# Antibody replacements against a Micrococcales glutathione S-transferase

Target, glutathione S-transferase from Micrococcales: MAHRTDWDEALVTGEYRTSTRGASLDDVGFIHASRREQLPAVARFVHAGDTEELCVLVLDSETIEAAGTDVRLEDGGDGQLFPHVFGPIRPEWVHDVLPAVIGADGELRF

Starting antibody Fv, with each chain numbered sequentially: VH: QVQLKESGPGLVAPSQSLSITCTVSGFLSLYYYVNWVRQPPGKGLEWLGMINDGGGTAYNSALKSRLSISKDNSKSQVFLKMNSLHTDDTARYYCARLDYLMKEYWGQGTTLTVSS VL: DIQMTQSPASLSASVGETVTITCRASGNIGSYLAWYQQKQGKSPQLLVYYASDLADGVPSRFSGSGSGTQYSLKINSLQPEDFGSYYCQHHTSDSSTFGGGTKLEIK

All structures and effects here come from computational prediction, and none has been confirmed by experiment.

## Heavy Ser29Pro and Asn52Phe

What happens when heavy Ser29, which grazes target Gly76 and Gly77, becomes proline, and heavy Asn52, which grazes target Arg21, becomes phenylalanine?

The pair is predicted to be neutral, so the starting design remains the parent. Pro29 only skims the target and Phe52 finds no lasting partner, which may explain the lack of gain.

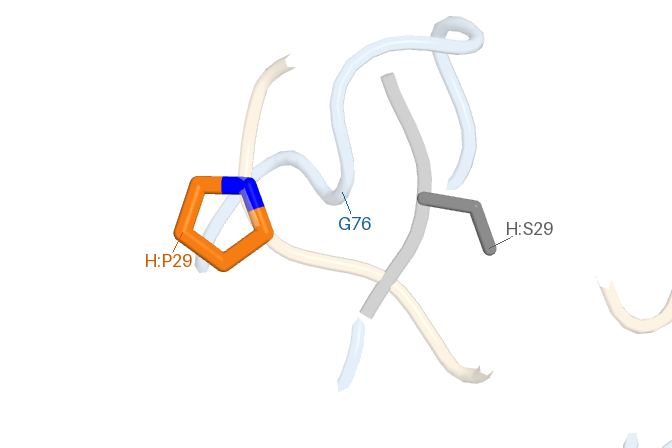
Heavy Ser29Pro near target Gly76, with the old side chain gray, the new one orange and the target blue. These views use one predicted model apiece and draw its polar contacts as dashes; the discussion ignores those that don't recur across predictions.

## Heavy Gly56Leu and light Ser93Phe

Heavy Gly56 has no stable target contact, while light Ser93 hydrogen-bonds to the backbone of target Ala48. How do leucine and phenylalanine fare in their places?

This mutant ranks better and becomes the parent. Leu56 rests against target Arg21. Phe93 keeps the backbone-to-backbone bond with Ala48 and lies against target Arg21, Gly49 and Asp50. Covering more of these loops probably helps, though either replacement could be responsible.

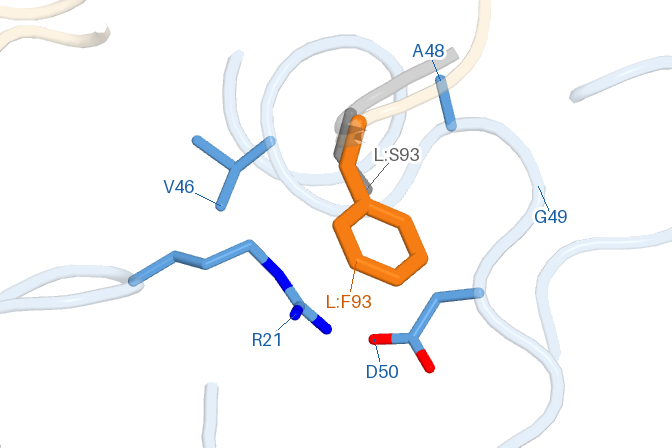
Light Ser93Phe with target Arg21, Ala48, Gly49 and Asp50.

## Heavy Tyr32Lys and Tyr100Leu

Heavy Tyr32 brushes target Phe45, and heavy Tyr100 sits against target Ala41, Val42, Phe45 and Phe82 while hydrogen-bonding to Asp78. What follows from lysine at 32 and leucine at 100?

The combination is predicted to be severely damaging and is dropped. No reliable binding arrangement emerges, so contacts cannot show which replacement is at fault.

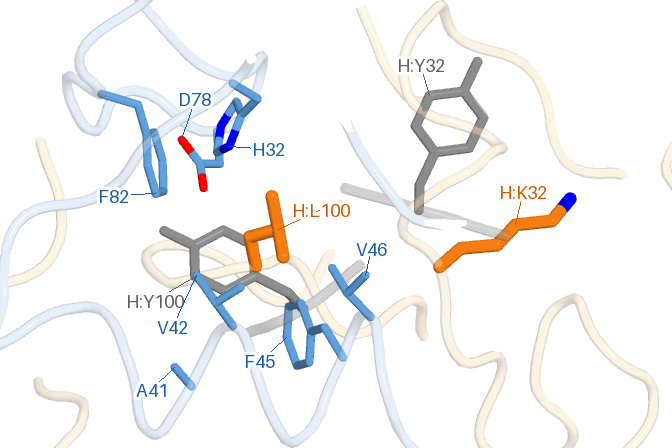
Heavy Tyr100Leu and Tyr32Lys with target Val42, Phe45, Asp78 and Phe82.

## Heavy Leu101Gln and light Tyr50Ile

What if heavy Leu101, lying against target Asp78, becomes glutamine, and light Tyr50, lying against target Arg44, becomes isoleucine?

The mutant ranks far worse, and the parent stays. Ile50 still reaches Arg44, but Gln101 only skims target Asp78 and Gln80. Light Tyr32 also loses its packing against Arg44, and heavy Met102 against target Phe45. Looser coverage of this helix may contribute.

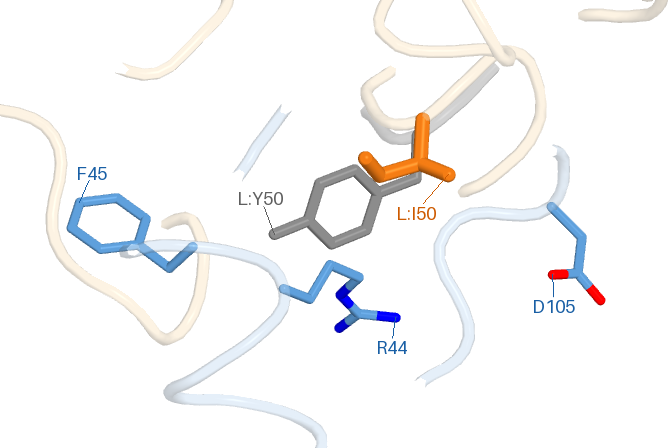
Light Tyr50Ile with target Arg44, Phe45 and Asp105.

## Heavy Tyr100Asn and Leu101Ile

Heavy Tyr100 covers the target's hydrophobic patch around Phe45, and heavy Leu101 touches target Asp78. What do asparagine and isoleucine do here?

They are predicted to impair binding greatly and are not kept. The complex cannot be modelled with confidence. Small, polar asparagine plausibly suits the patch poorly, although Ile101 may share the blame.

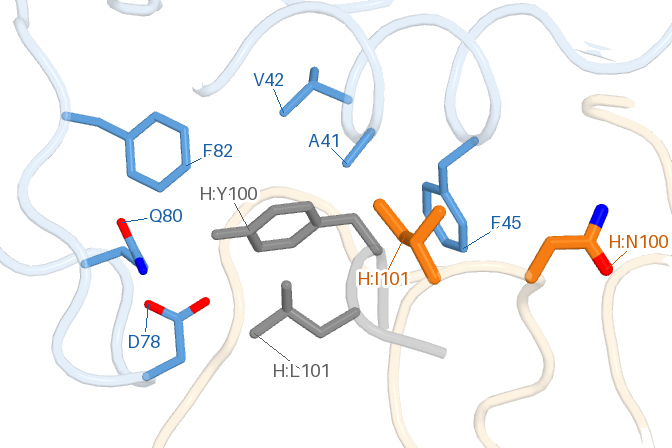
Heavy Tyr100Asn and Leu101Ile, overlaid on the parent's pose, with target Val42, Phe45, Asp78 and Phe82.

## Heavy Asp53Thr and Gly54Asn

Heavy Asp53 hydrogen-bonds to target Thr20, and heavy Gly54 skims the target loop from Thr20 to Ala23. How does the loop respond to threonine and asparagine?

A weaker binder is expected, so the parent stands. Asn54 takes over the Thr20 bond and touches Ala23, while Thr53 disengages. Heavy Asn52 and Leu56 lose their hold on target Arg21, which may outweigh the gains.

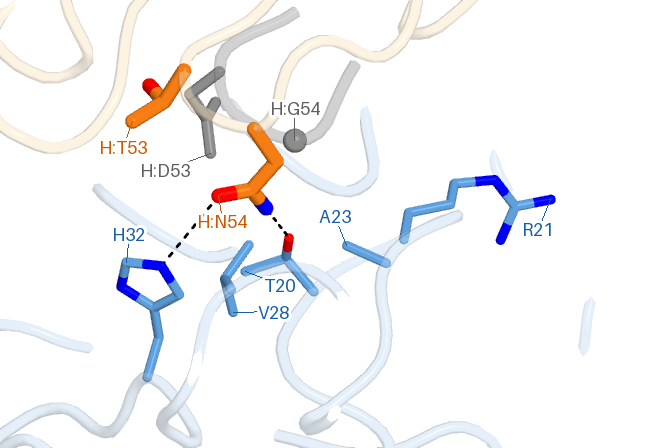
Heavy Gly54Asn and Asp53Thr with target Thr20, Arg21 and Ala23.

## Heavy Tyr31Met and Met102Glu

What comes of methionine in place of heavy Tyr31, which contacts target Val42, Phe45, Val46 and Phe82, together with glutamate in place of heavy Met102, which contacts Phe45?

Both together are predicted to be tolerated, without displacing the parent. Met31 covers much of the same patch and touches target His32, suggesting that a flexible hydrophobic side chain can substitute for the ring. Glu102 makes only a glancing contact with Phe45.

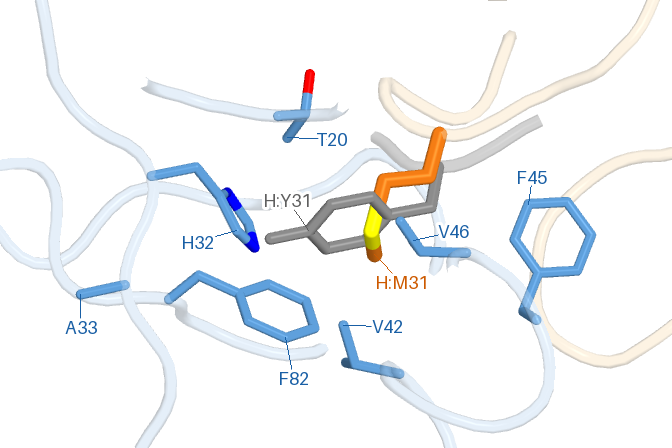
Heavy Tyr31Met with target His32, Val42, Phe45 and Phe82.

## Heavy Leu30Asp and Tyr33Arg

Heavy Leu30 lies against target His32, Gly76 and Phe82, and heavy Tyr33 touches target Phe45 and bonds to its backbone. What is the effect of aspartate and arginine?

The pair is predicted to be beneficial, making this the new parent. Asp30 stays against His32 and Phe82 and adds a hydrogen bond to target His84, while Arg33 preserves both kinds of Phe45 contact. A carboxylate probably suits the histidines, though its effect is not isolated.

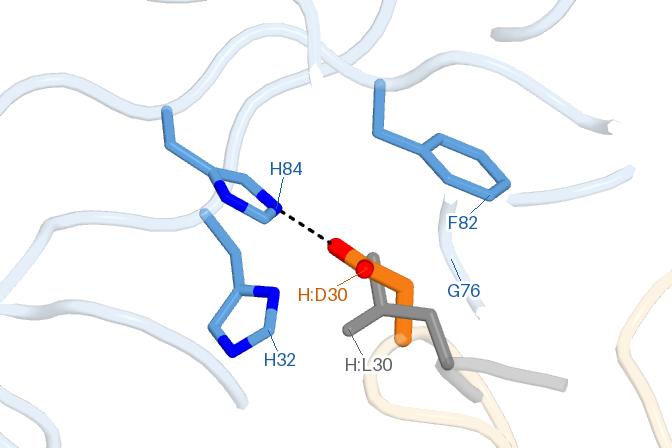
Heavy Leu30Asp with target His32, Gly76, Phe82 and His84.

## Heavy Tyr100Leu and Leu101Phe

In this parent, heavy Tyr100 still covers target Ala41, Val42, Phe45 and Phe82, but heavy Leu101 has no lasting target contact. What if they become leucine and phenylalanine?

The mutant ranks about level, and the parent is retained. Leu100 covers the same residues, and Phe101 reaches target Gly77, Asp78, Gln80 and Phe82. Leucine can therefore serve at 100 in this setting. Phe101 may compensate for it, or the earlier loss may have come from heavy Lys32.

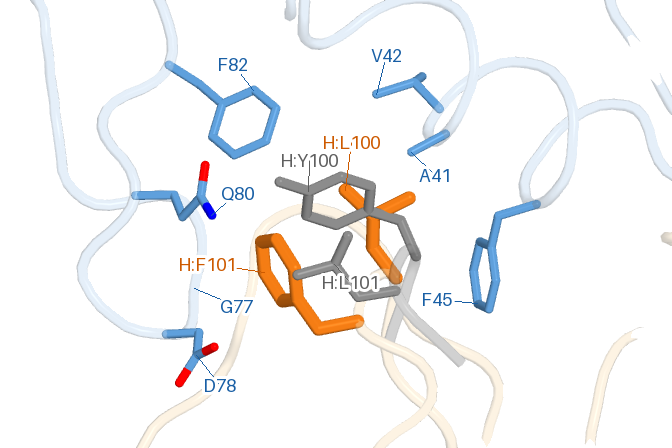
Heavy Tyr100Leu and Leu101Phe with target Val42, Phe45, Asp78 and Phe82.

## Heavy Leu28His and Asp99Arg

Heavy Leu28 brushes target Gly76 and Gly77, and heavy Asp99 sits near the like charge of target Asp78. How do histidine at 28 and arginine at 99 perform?

They are predicted to be strongly deleterious and are discarded. Although arginine could in principle attract Asp78, no dependable complex emerges, leaving the loss unexplained.

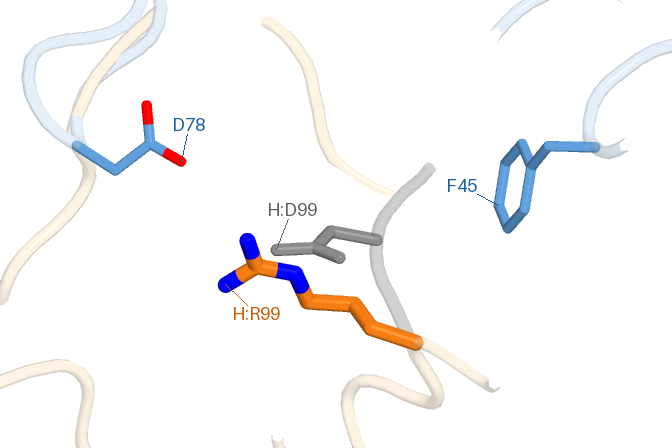
Heavy Asp99Arg, overlaid on the parent's pose, with target Phe45 and Asp78.

## Heavy Asp53Glu and Tyr100Asn

What happens if heavy Asp53, bonded to target Thr20, lengthens to glutamate while heavy Tyr100, on the target's hydrophobic patch, becomes asparagine?

A much weaker binder is expected, and the parent is unchanged. Its placement on the target is uncertain. Both Asn100 mutants fare badly, suggesting that this position needs hydrophobic bulk, although neither tests asparagine alone.

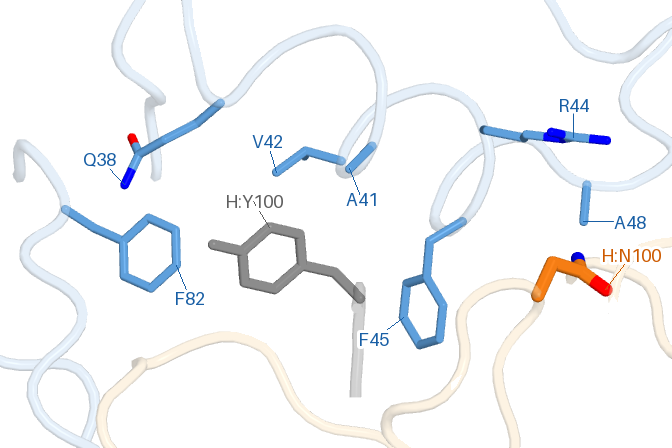
Heavy Tyr100Asn, overlaid on the parent's pose, with target Ala41, Val42, Phe45 and Phe82.

## Heavy Arg33Gly and Leu56Phe

Heavy Arg33 lies against target Phe45 and bonds to its backbone, while heavy Leu56 now touches target Gly22. Where do glycine and phenylalanine lead?

The mutant ranks far below the parent and is set aside, with no trustworthy model of the complex. Glycine has no side chain to engage Phe45, a plausible cause, but the larger Phe56 could also interfere.

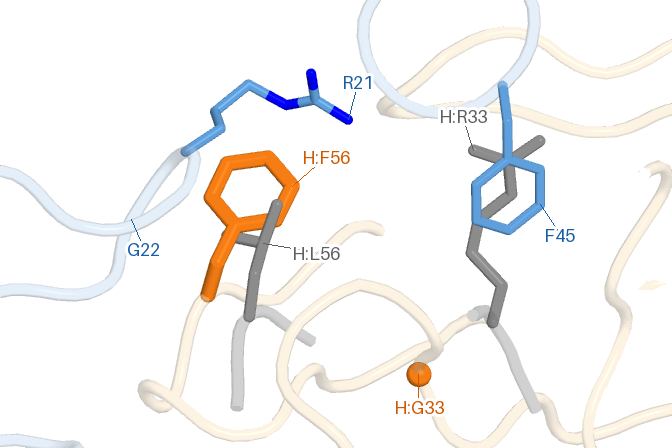
Heavy Leu56Phe and Arg33Gly with target Arg21, Gly22 and Phe45.

## Heavy Asn52Glu and Met102Gln

What if heavy Asn52, bonded to the backbone of target Arg21, becomes glutamate, and heavy Met102, against target Phe45, becomes glutamine?

These replacements are predicted to improve binding and are carried forward. Glu52 forms a salt bridge with Arg21, while Gln102 only grazes Phe45. Heavy Arg33 gains a bond to the backbone of target Val46 but now sits near Arg21. The salt bridge may drive the gain and offset that repulsion, though Gln102 is not tested separately.

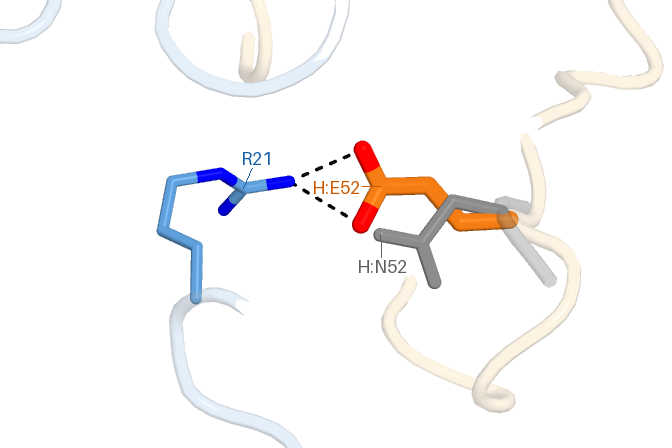
Heavy Asn52Glu with target Arg21.

## Heavy Arg33Ile and light Phe93Val

Heavy Arg33 bonds to the backbones of target Phe45 and Val46, and light Phe93 lies against target Arg21, Gly49 and Asp50. How do isoleucine and valine compare?

They are predicted to be damaging, so the parent holds. Ile33 touches Phe45, but its side chain cannot hydrogen-bond. Val93 contacts target Arg21, His47 and Ala48 while losing Gly49 and Asp50. Either loss could outweigh relief of the repulsion between the arginines.

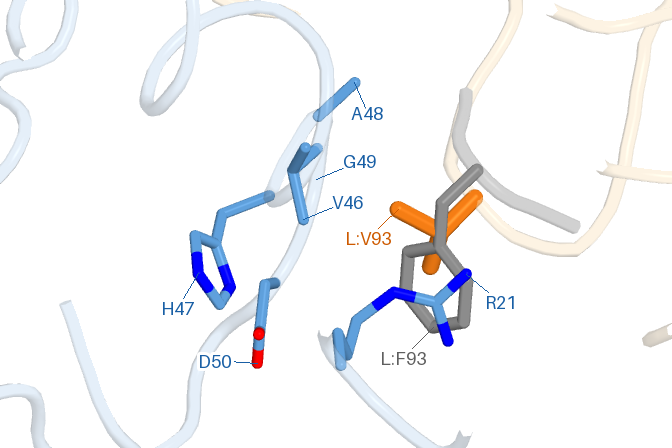
Light Phe93Val with target Arg21, His47, Ala48, Gly49 and Asp50.

## Heavy Arg33Tyr and Glu52Asp

What results when heavy Arg33, bonded to target Phe45 and Val46, reverts to tyrosine, and heavy Glu52, paired with target Arg21, shortens to aspartate?

This mutant ranks worse and is not adopted. Asp52 keeps the salt bridge, and Tyr33 keeps the Phe45 contacts but lacks the Val46 bond. That missing bond or the shorter acid may account for the decline.

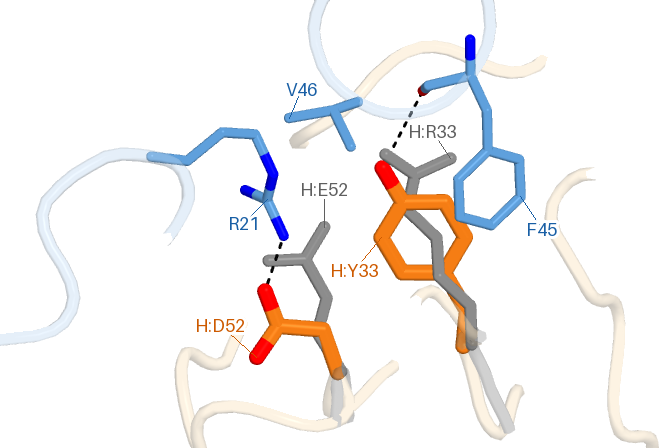
Heavy Arg33Tyr and Glu52Asp with target Arg21, Phe45 and Val46.

## The resulting design

The best design carries heavy Leu30Asp, Tyr33Arg, Asn52Glu, Gly56Leu and Met102Gln, plus light Ser93Phe. It ranks far better than the start, and its interface is predicted with confidence.

Final sequence: VH: QVQLKESGPGLVAPSQSLSITCTVSGFLSDYYRVNWVRQPPGKGLEWLGMIEDGGLTAYNSALKSRLSISKDNSKSQVFLKMNSLHTDDTARYYCARLDYLQKEYWGQGTTLTVSS VL: DIQMTQSPASLSASVGETVTITCRASGNIGSYLAWYQQKQGKSPQLLVYYASDLADGVPSRFSGSGSGTQYSLKINSLQPEDFGSYYCQHHTFDSSTFGGGTKLEIK

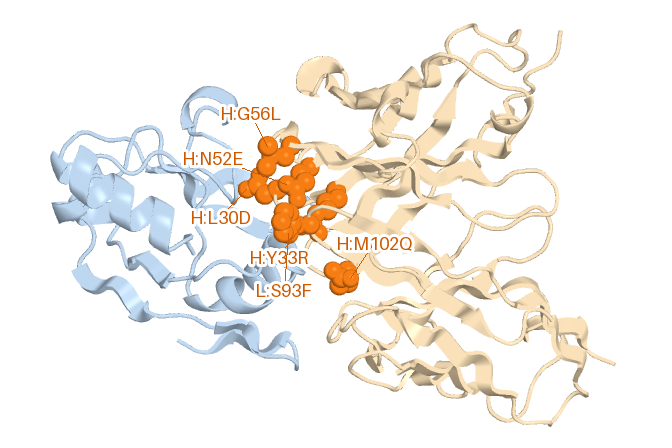
The whole final complex, with the target pale blue, the binder pale orange and the replaced side chains as orange spheres.

## What the target wants

The predictions favor hydrophobic coverage of target Val42, Phe45 and Phe82 by heavy positions 31 and 100, with heavy Leu98 also against Phe45. Tyrosine serves at both, while methionine at 31 and leucine at 100 are each tolerated in one combination.

Around this core, they favor heavy Asp30 beside target His32 and His84, heavy Glu52 opposite Arg21, and heavy Arg33 donating hydrogen bonds to the backbones of Phe45 and Val46. Heavy Leu56 and light Phe93 cover the neighboring target loops, and light Tyr32 and Tyr50 lie against target Arg44.

They disfavor mutants that put asparagine at heavy 100, remove heavy Arg33, shrink light Tyr50 or Phe93, or alter heavy Asp53. Reversing the charge of heavy Asp99 also fares badly, despite the nearby target Asp78. Because replacements always come in pairs, each single-position preference remains an inference.